Engineer: An isoleucine juts from a helix of our target, a Bola-like protein from Basidiomycota, with several side chains of a nanobody gathered around it.

The target sequence is: MSDSAAASGSGSITASIKHKLTSSLQPTKLEVRNDSAKHAHHAAMVAQGGGSGETHFFVEITSPAFEGKTQIARHRQINTLLSDEFDRGLHALSIRARTPAEQAKAEAAAVP

The starting nanobody is: EVQLVESGGGLVQAGGSLRLSCVASGITLSTDWLAWYRQPPGNERDWVATINELYIVYADSVKGRFTVSRDNAKNTLYLQMNSLEPEDTATYYCWDENNKIWGQGTLVTVSS

Predicted structure:
Amino acid sequence: MSDSAAASGSGSITASIKHKLTSSLQPTKLEVRNDSAKHAHHAAMVAQGGGSGETHFFVEITSPAFEGKTQIARHRQINTLLSDEFDRGLHALSIRARTPAEQAKAEAAAVP
Amino acid sequence: EVQLVESGGGLVQAGGSLRLSCVASGITLSTDWLAWYRQPPGNERDWVATINELYIVYADSVKGRFTVSRDNAKNTLYLQMNSLEPEDTATYYCWDENNKIWGQGTLVTVSS
């Protein structure tokens, strides 16, 4: 029995976000970063309301599932997929949601 | 009649600030899923920011310079724009995703 895959994400909000977004959106790129420490005023909130320190996340996701969707529609879709995580202490997301074509364009623009 | 009306646009020098307002009449602004968009002259309408009940998502090009806020008592959505650049020149629109209505637009011109 291997604990390595489960140990890093044993019930964590990070692991739950990665799992749900991968399963539902089949992304070609996914980065989930816990940014909770950047929000010093929220440290007191974590001490009162959460045990995990997992309240603020950055999500970068590239998925063909976003084709034809406006940014606000993509944000709403992601928010809906993560409703359980918001109930468990997730407070805020920073989101970069792109189609593969948009991601390719952004990468091309980053090259001088 | 049901409408969203933006105001606060105008001519401003680069580095300056403006605050835009989006006031709803005939309805209450949705508590959830509002957005700011902008349309540069001769270009398509671009997403600027999304606000829901919990947090705000910003486009990379405006992050750190623009701030969205809401005053429920005044039925108003705000966009505070700081450190304005000529590339921010556009007609700015608010969007209510739940009611499926656009505002009229307010023109912002940033001169060098």

How do they meet?

Analyst: That isoleucine is the target's I72, and the binder's W33, T50, W95 and E97 lie against it. The same helix presents Q71, H75, R76 and N79. The binder's CDR2 also reaches target F86 and the strand residues A92, L93 and I95, while framework D60 forms a salt bridge with target R96. All structures and outcomes here are computed predictions, with no experiment to confirm them.

Engineer: Binder V57, in CDR2, rests against target H75 and I95. What does V57I do?

Analyst: Predicted affinity rises, and this candidate becomes the parent sequence. Isoleucine touches the same two residues, so its extra methyl group probably fills the space between helix and strand more completely.

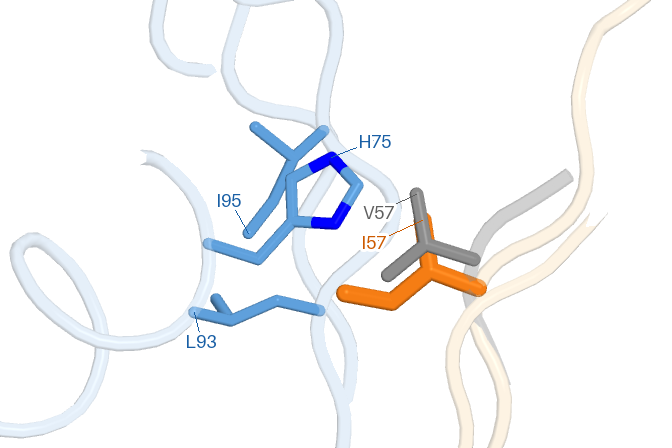
V57I beside target H75, L93 and I95, with the old side chain gray, the new one orange and target residues blue. Throughout, dashed lines are the polar contacts of just the one model drawn; some don't hold up in repeat predictions, and the text doesn't count them.

Engineer: Y55, also in CDR2, hydrogen-bonds to target N79 and lies against N79, F86, A92 and L93. How does Y55L fare?

Analyst: Predicted binding is much weaker, so tyrosine stays. No reliable binding arrangement emerges for this candidate. Leucine lacks both the ring and the hydroxyl, and either loss could matter.

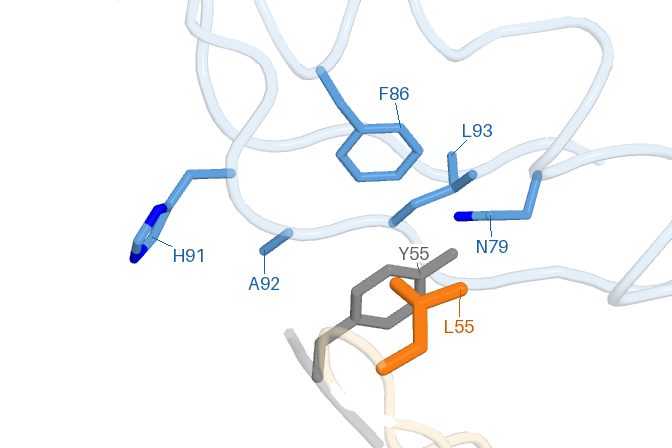
Y55L with target N79, F86, H91, A92 and L93.

Engineer: In CDR1, W33 spans target I72, H75, R76 and N79. What about W33F?

Analyst: It is predicted to destabilize the complex severely and is dropped. The binder shifts, putting F33 against target T28 and K29. Binder A35, L54 and Y55 lose their packing with target I72, F86 and N79, respectively. The broad indole seems to anchor the nanobody along the helix in a way the smaller ring cannot.

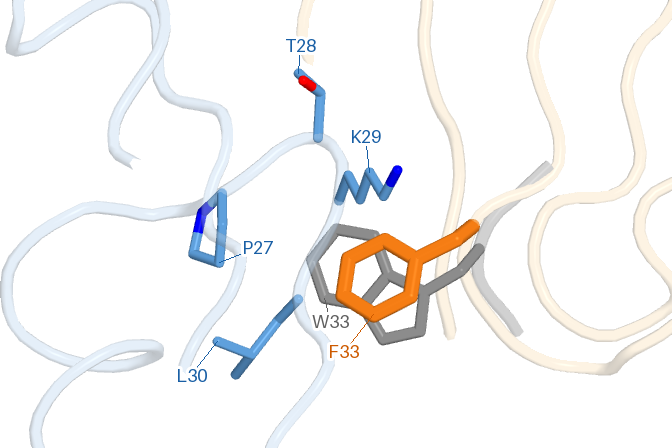
W33F near target P27, T28, K29 and L30, with the old binder laid onto the new pose.

Engineer: I56 in CDR2 only grazes target L93. What happens with I56P?

Analyst: The substitution is expected to enhance affinity, and it joins V57I in the parent sequence. Proline also just brushes L93, and binder T50 loses its packing against target H75 while keeping the hydrogen bond. The contacts don't explain the gain. Proline may hold the CDR2 backbone in a shape that suits its neighbors.

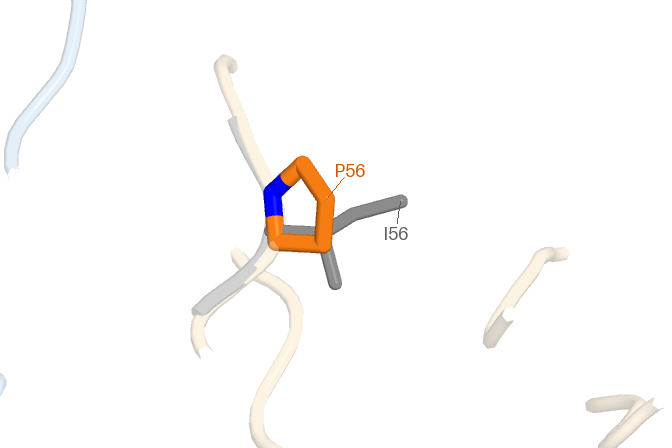
I56P, with no target residue close enough to be drawn.

Engineer: N52 in CDR2 makes marginal contact with target N79. How does N52D compare?

Analyst: Predicted affinity falls sharply, and asparagine is kept. The binder's placement becomes uncertain. One possibility is that a negative charge is costly at the edge of the interface without a positive partner.

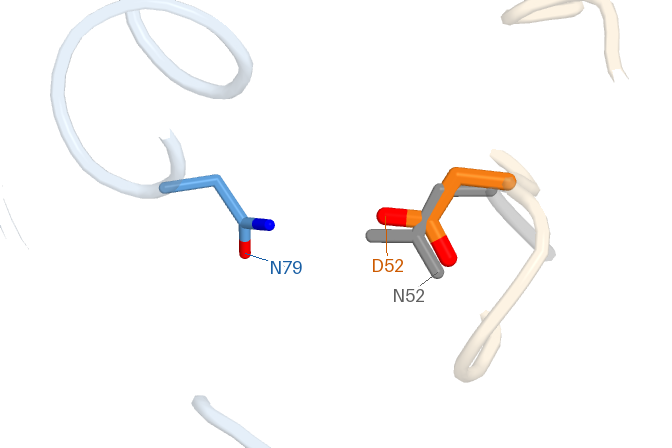
N52D near target N79, with the variant laid onto the parent's pose.

Engineer: A35 in CDR1 touches target I72. What does A35L give?

Analyst: Far weaker predicted binding, so alanine remains. There is no trustworthy model of the complex, but I72 is already closely surrounded in the parent sequence, and leucine probably has no room.

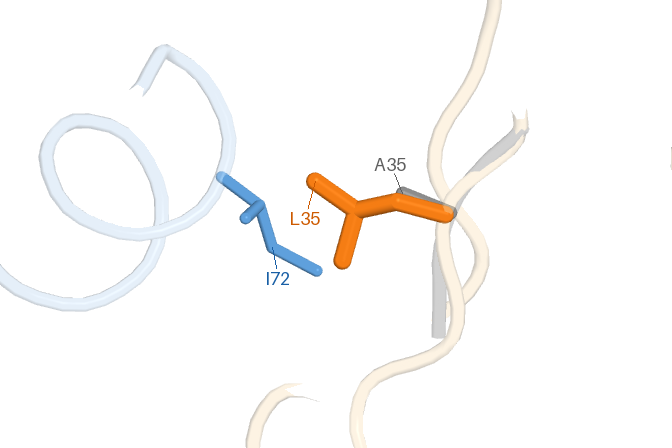
A35L beside target I72, with the variant laid onto the parent's pose.

Engineer: In the current parent sequence, binder Y55 hydrogen-bonds to target N79 and contacts F86, A92 and L93. What does Y55L do with proline next door?

Analyst: Predicted affinity again falls steeply, and the candidate is set aside. It still has no dependable placement, so the proline does not appear to compensate for losing tyrosine.

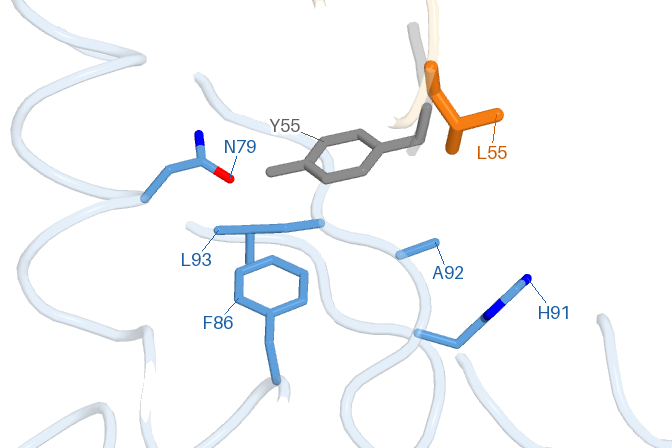
Y55L in the proline-containing binder, with target N79, F86, H91, A92 and L93.

Engineer: And Y55F, which keeps the ring that meets target F86 and removes the hydroxyl?

Analyst: It is expected to reduce affinity greatly, so the parent sequence stands. The prediction settles on no clear arrangement. Since only the hydroxyl differs, the hydrogen bond to target N79 is probably a major part of what tyrosine contributes.

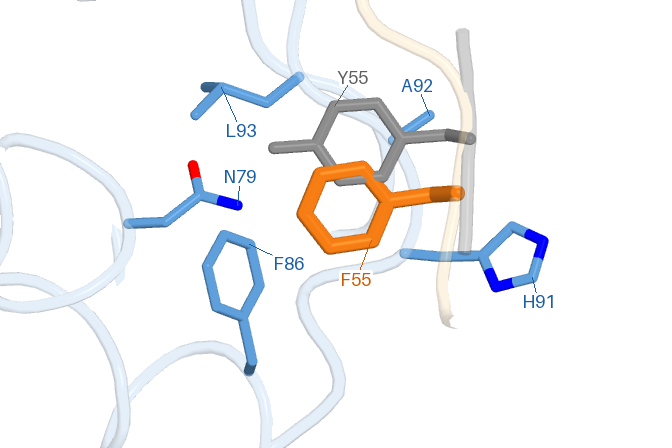
Y55F among target N79, F86, H91, A92 and L93.

Engineer: Y55K puts an amine on a flexible chain where tyrosine meets target N79 and L93. What follows?

Analyst: Predicted binding is far weaker, and lysine is not adopted. Its contacts can't be read with confidence. Lysine can donate hydrogen bonds, but its charge likely sits poorly in a mostly nonpolar patch.

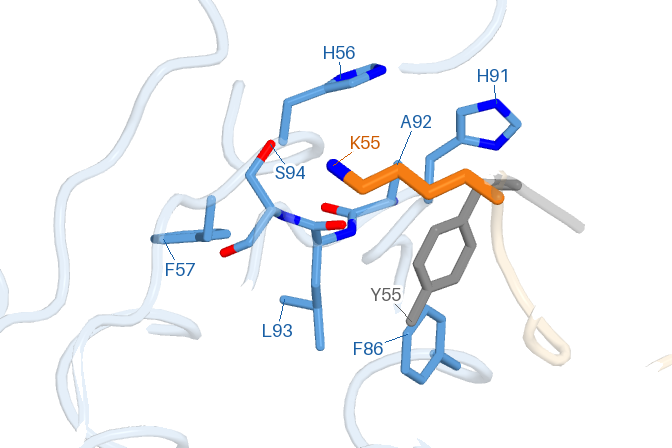
Y55K laid onto the parent's pose, near the target's H56, F57, F86, H91, A92, L93 and S94.

Engineer: How about Y55R, with a flat guanidinium group facing that same patch?

Analyst: It is predicted to destabilize the complex greatly, leaving tyrosine in place. No convincing binding mode appears. Arginine is longer and charged, so it probably cannot reproduce the fit of a neutral ring.

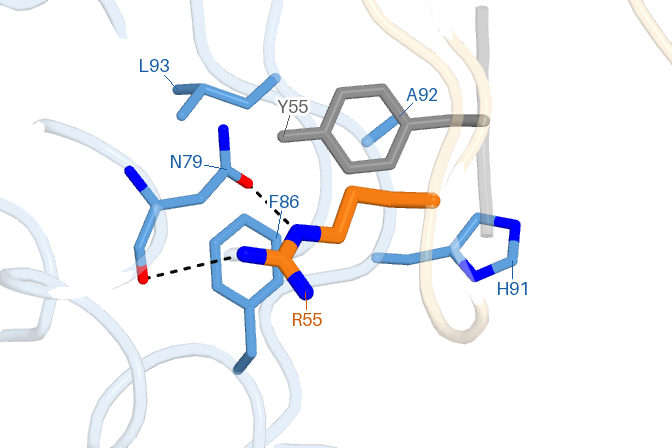
Y55R with target N79, F86, H91, A92 and L93.

Engineer: L54 in CDR2 leans on target F86. What is the effect of L54V?

Analyst: Predicted affinity is essentially unchanged, and the parent sequence keeps leucine. Valine gives up the F86 contact and only skims target H91, which suggests that close packing from this position contributes little.

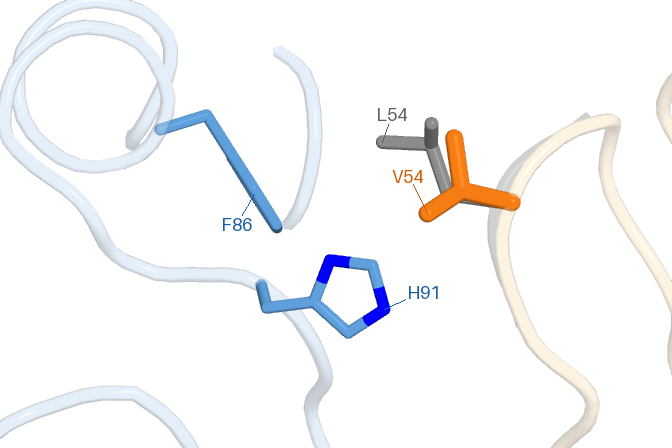
L54V beside target F86 and H91.

Engineer: Binder I57 sits against target H75 and I95. What does I57F do there?

Analyst: Predicted affinity falls a long way, so isoleucine is retained. The candidate cannot be placed reliably. Taken with valine and isoleucine, this suggests a space that accepts one more methyl group but not a rigid aromatic ring.

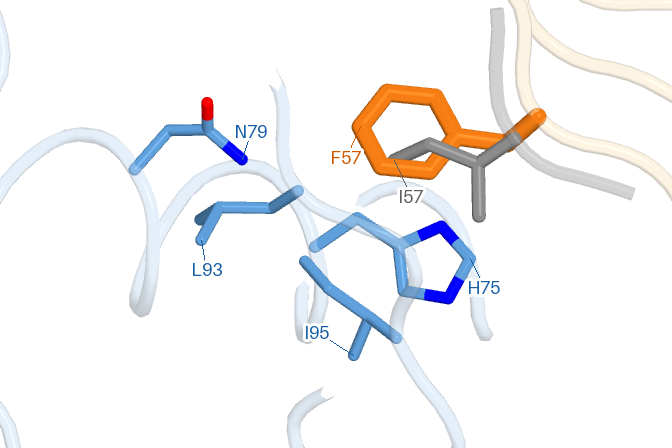
I57F with target H75, N79, L93 and I95.

Engineer: Back at binder L54, against target F86, what about L54K?

Analyst: Predicted binding is much weaker, and the substitution is discarded. Lysine hardly reaches F86. In CDR3, E97 stops packing against target R76, and K100 no longer sits near that like charge. Because valine also loses the F86 packing without penalty, lysine's charge or length is the likelier cause, perhaps acting through those distant changes.

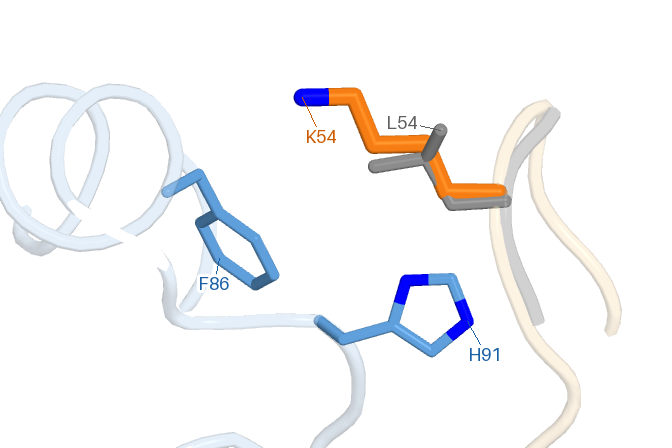
L54K beside target F86 and H91.

Engineer: T50 in CDR2 touches target I72 and hydrogen-bonds to H75. How does T50A fare?

Analyst: It is expected to reduce affinity sharply, so threonine stays. Alanine still touches I72, but the hydrogen bond is gone and the binder moves. Binder Y55 now packs against and hydrogen-bonds to target H75, and binder D32 forms a salt bridge with target R76. Meanwhile, binder W33, A35 and W47 lose their packing with target N79, I72 and H75, respectively. Threonine probably helps align the nanobody on the helix.

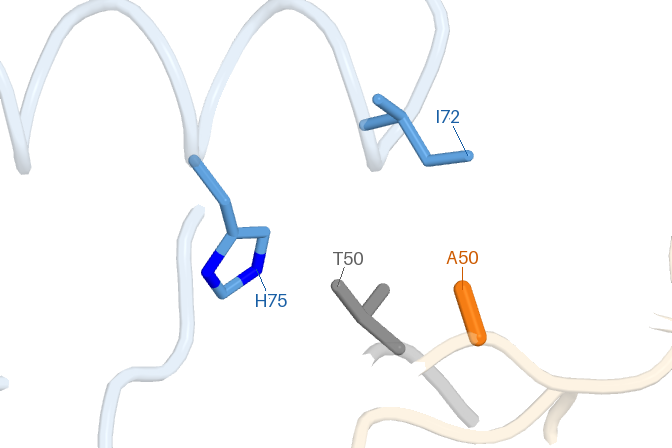
T50A with target I72 and H75.

Engineer: What if that threonine, beside target I72 and H75, becomes tyrosine in T50Y?

Analyst: Predicted affinity falls heavily, and the parent sequence is unchanged. No credible complex results. Tyrosine carries its hydroxyl much farther out, on a ring that is likely too bulky here.

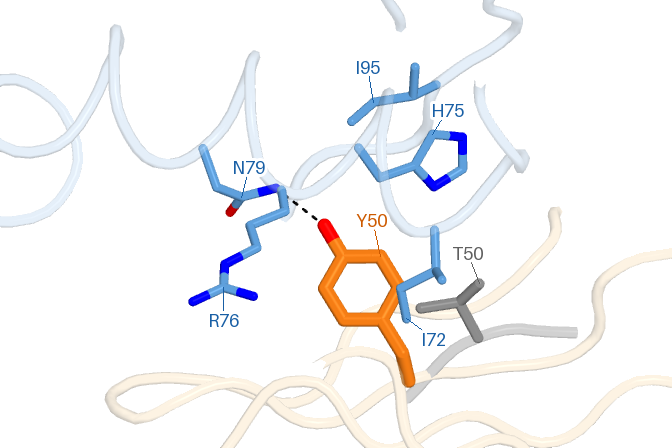
T50Y among target I72, H75, R76, N79 and I95.

Engineer: What does Y55I do, with a branched side chain replacing the ring against target F86, A92 and L93?

Analyst: It is predicted to destabilize the complex severely and is not carried forward. The binding geometry is unresolved. As with leucine, hydrophobicity alone seems insufficient.

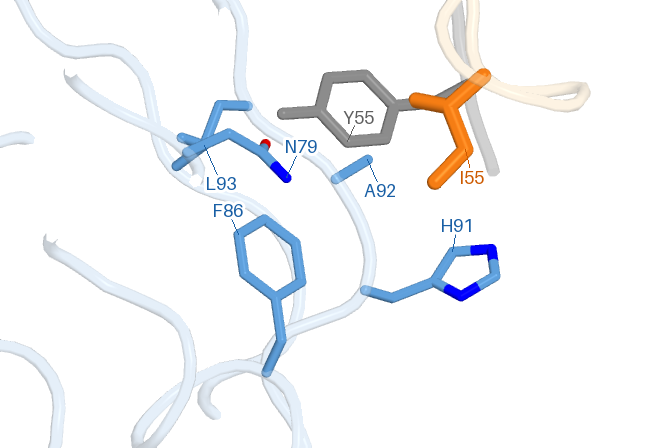
Y55I laid onto the parent's pose, with target N79, F86, H91, A92 and L93.

Engineer: T50N offers a different polar group where threonine meets target I72 and H75. What is the result?

Analyst: Predicted binding is far weaker, so threonine remains. Asparagine keeps both the I72 contact and the H75 hydrogen bond, yet binder E97 loses its packing and salt bridge with target R76. The hydrogen bond alone appears not to be enough, and asparagine's different shape may disturb how CDR3 meets the helix.

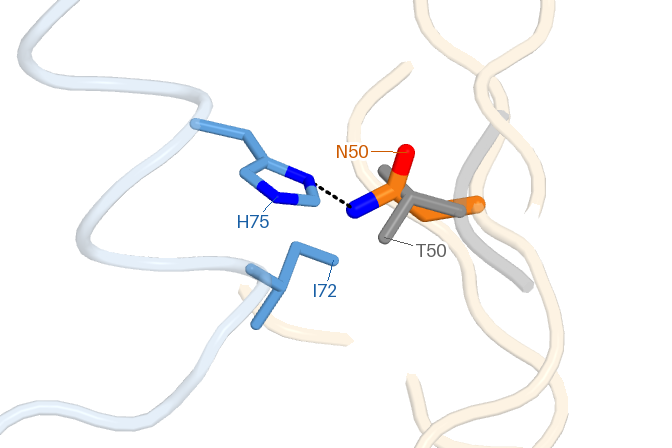
T50N with target I72 and H75.

Engineer: And Y55A, which leaves a methyl group where tyrosine reaches target N79, F86, A92 and L93?

Analyst: Predicted affinity falls greatly, and tyrosine is kept. The binder has no well-defined position, presumably because alanine supplies neither the packing surface nor the side-chain hydrogen bond.

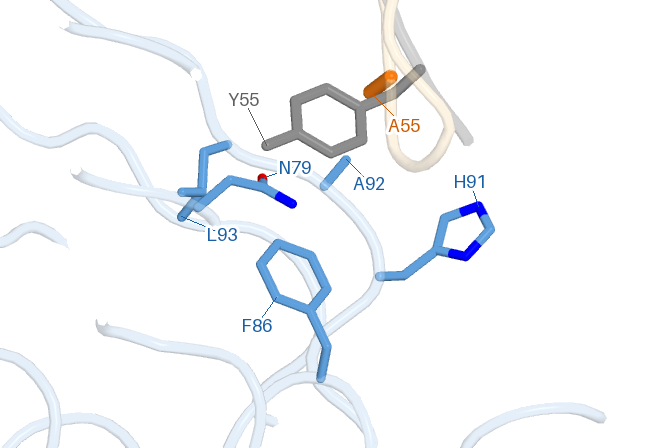
Y55A laid onto the parent's pose, near target N79, F86, H91, A92 and L93.

Engineer: Where does that leave the design?

Analyst: The best candidate overall is I56P/V57I. Its predicted binding is much stronger than that of the starting nanobody, and its interface is modelled with confidence.

Its sequence is: EVQLVESGGGLVQAGGSLRLSCVASGITLSTDWLAWYRQPPGNERDWVATINELYPIYADSVKGRFTVSRDNAKNTLYLQMNSLEPEDTATYYCWDENNKIWGQGTLVTVSS

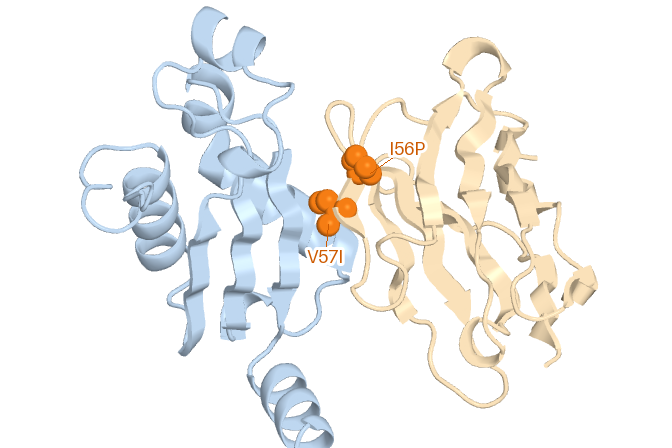
The whole final complex, with the target pale blue, the binder pale orange and the I56P/V57I side chains as orange spheres.

Engineer: What does this target want from a binder?

Analyst: The predictions favor a close fit around the target's I72 and H75. On the binder, that means a broad tryptophan at 33, a small alanine at 35 and a compact, hydrogen-bonding threonine at 50. Binder W47 and W95 add packing, E97 and N98 engage target R76, and D60 pairs with target R96, though no substitution tests those five.

Toward the target's strand, the predictions favor tyrosine at binder position 55, with its ring against target F86, A92 and L93 and its hydrogen bond to N79. Proline is preferred at binder position 56 and isoleucine at 57, while 54 accepts leucine or valine. They disfavor aspartate at 52, lysine at 54, a smaller ring at 33, bulky replacements at 35, 50 or 57, alanine or asparagine at 50, and every replacement tried for Y55, even phenylalanine.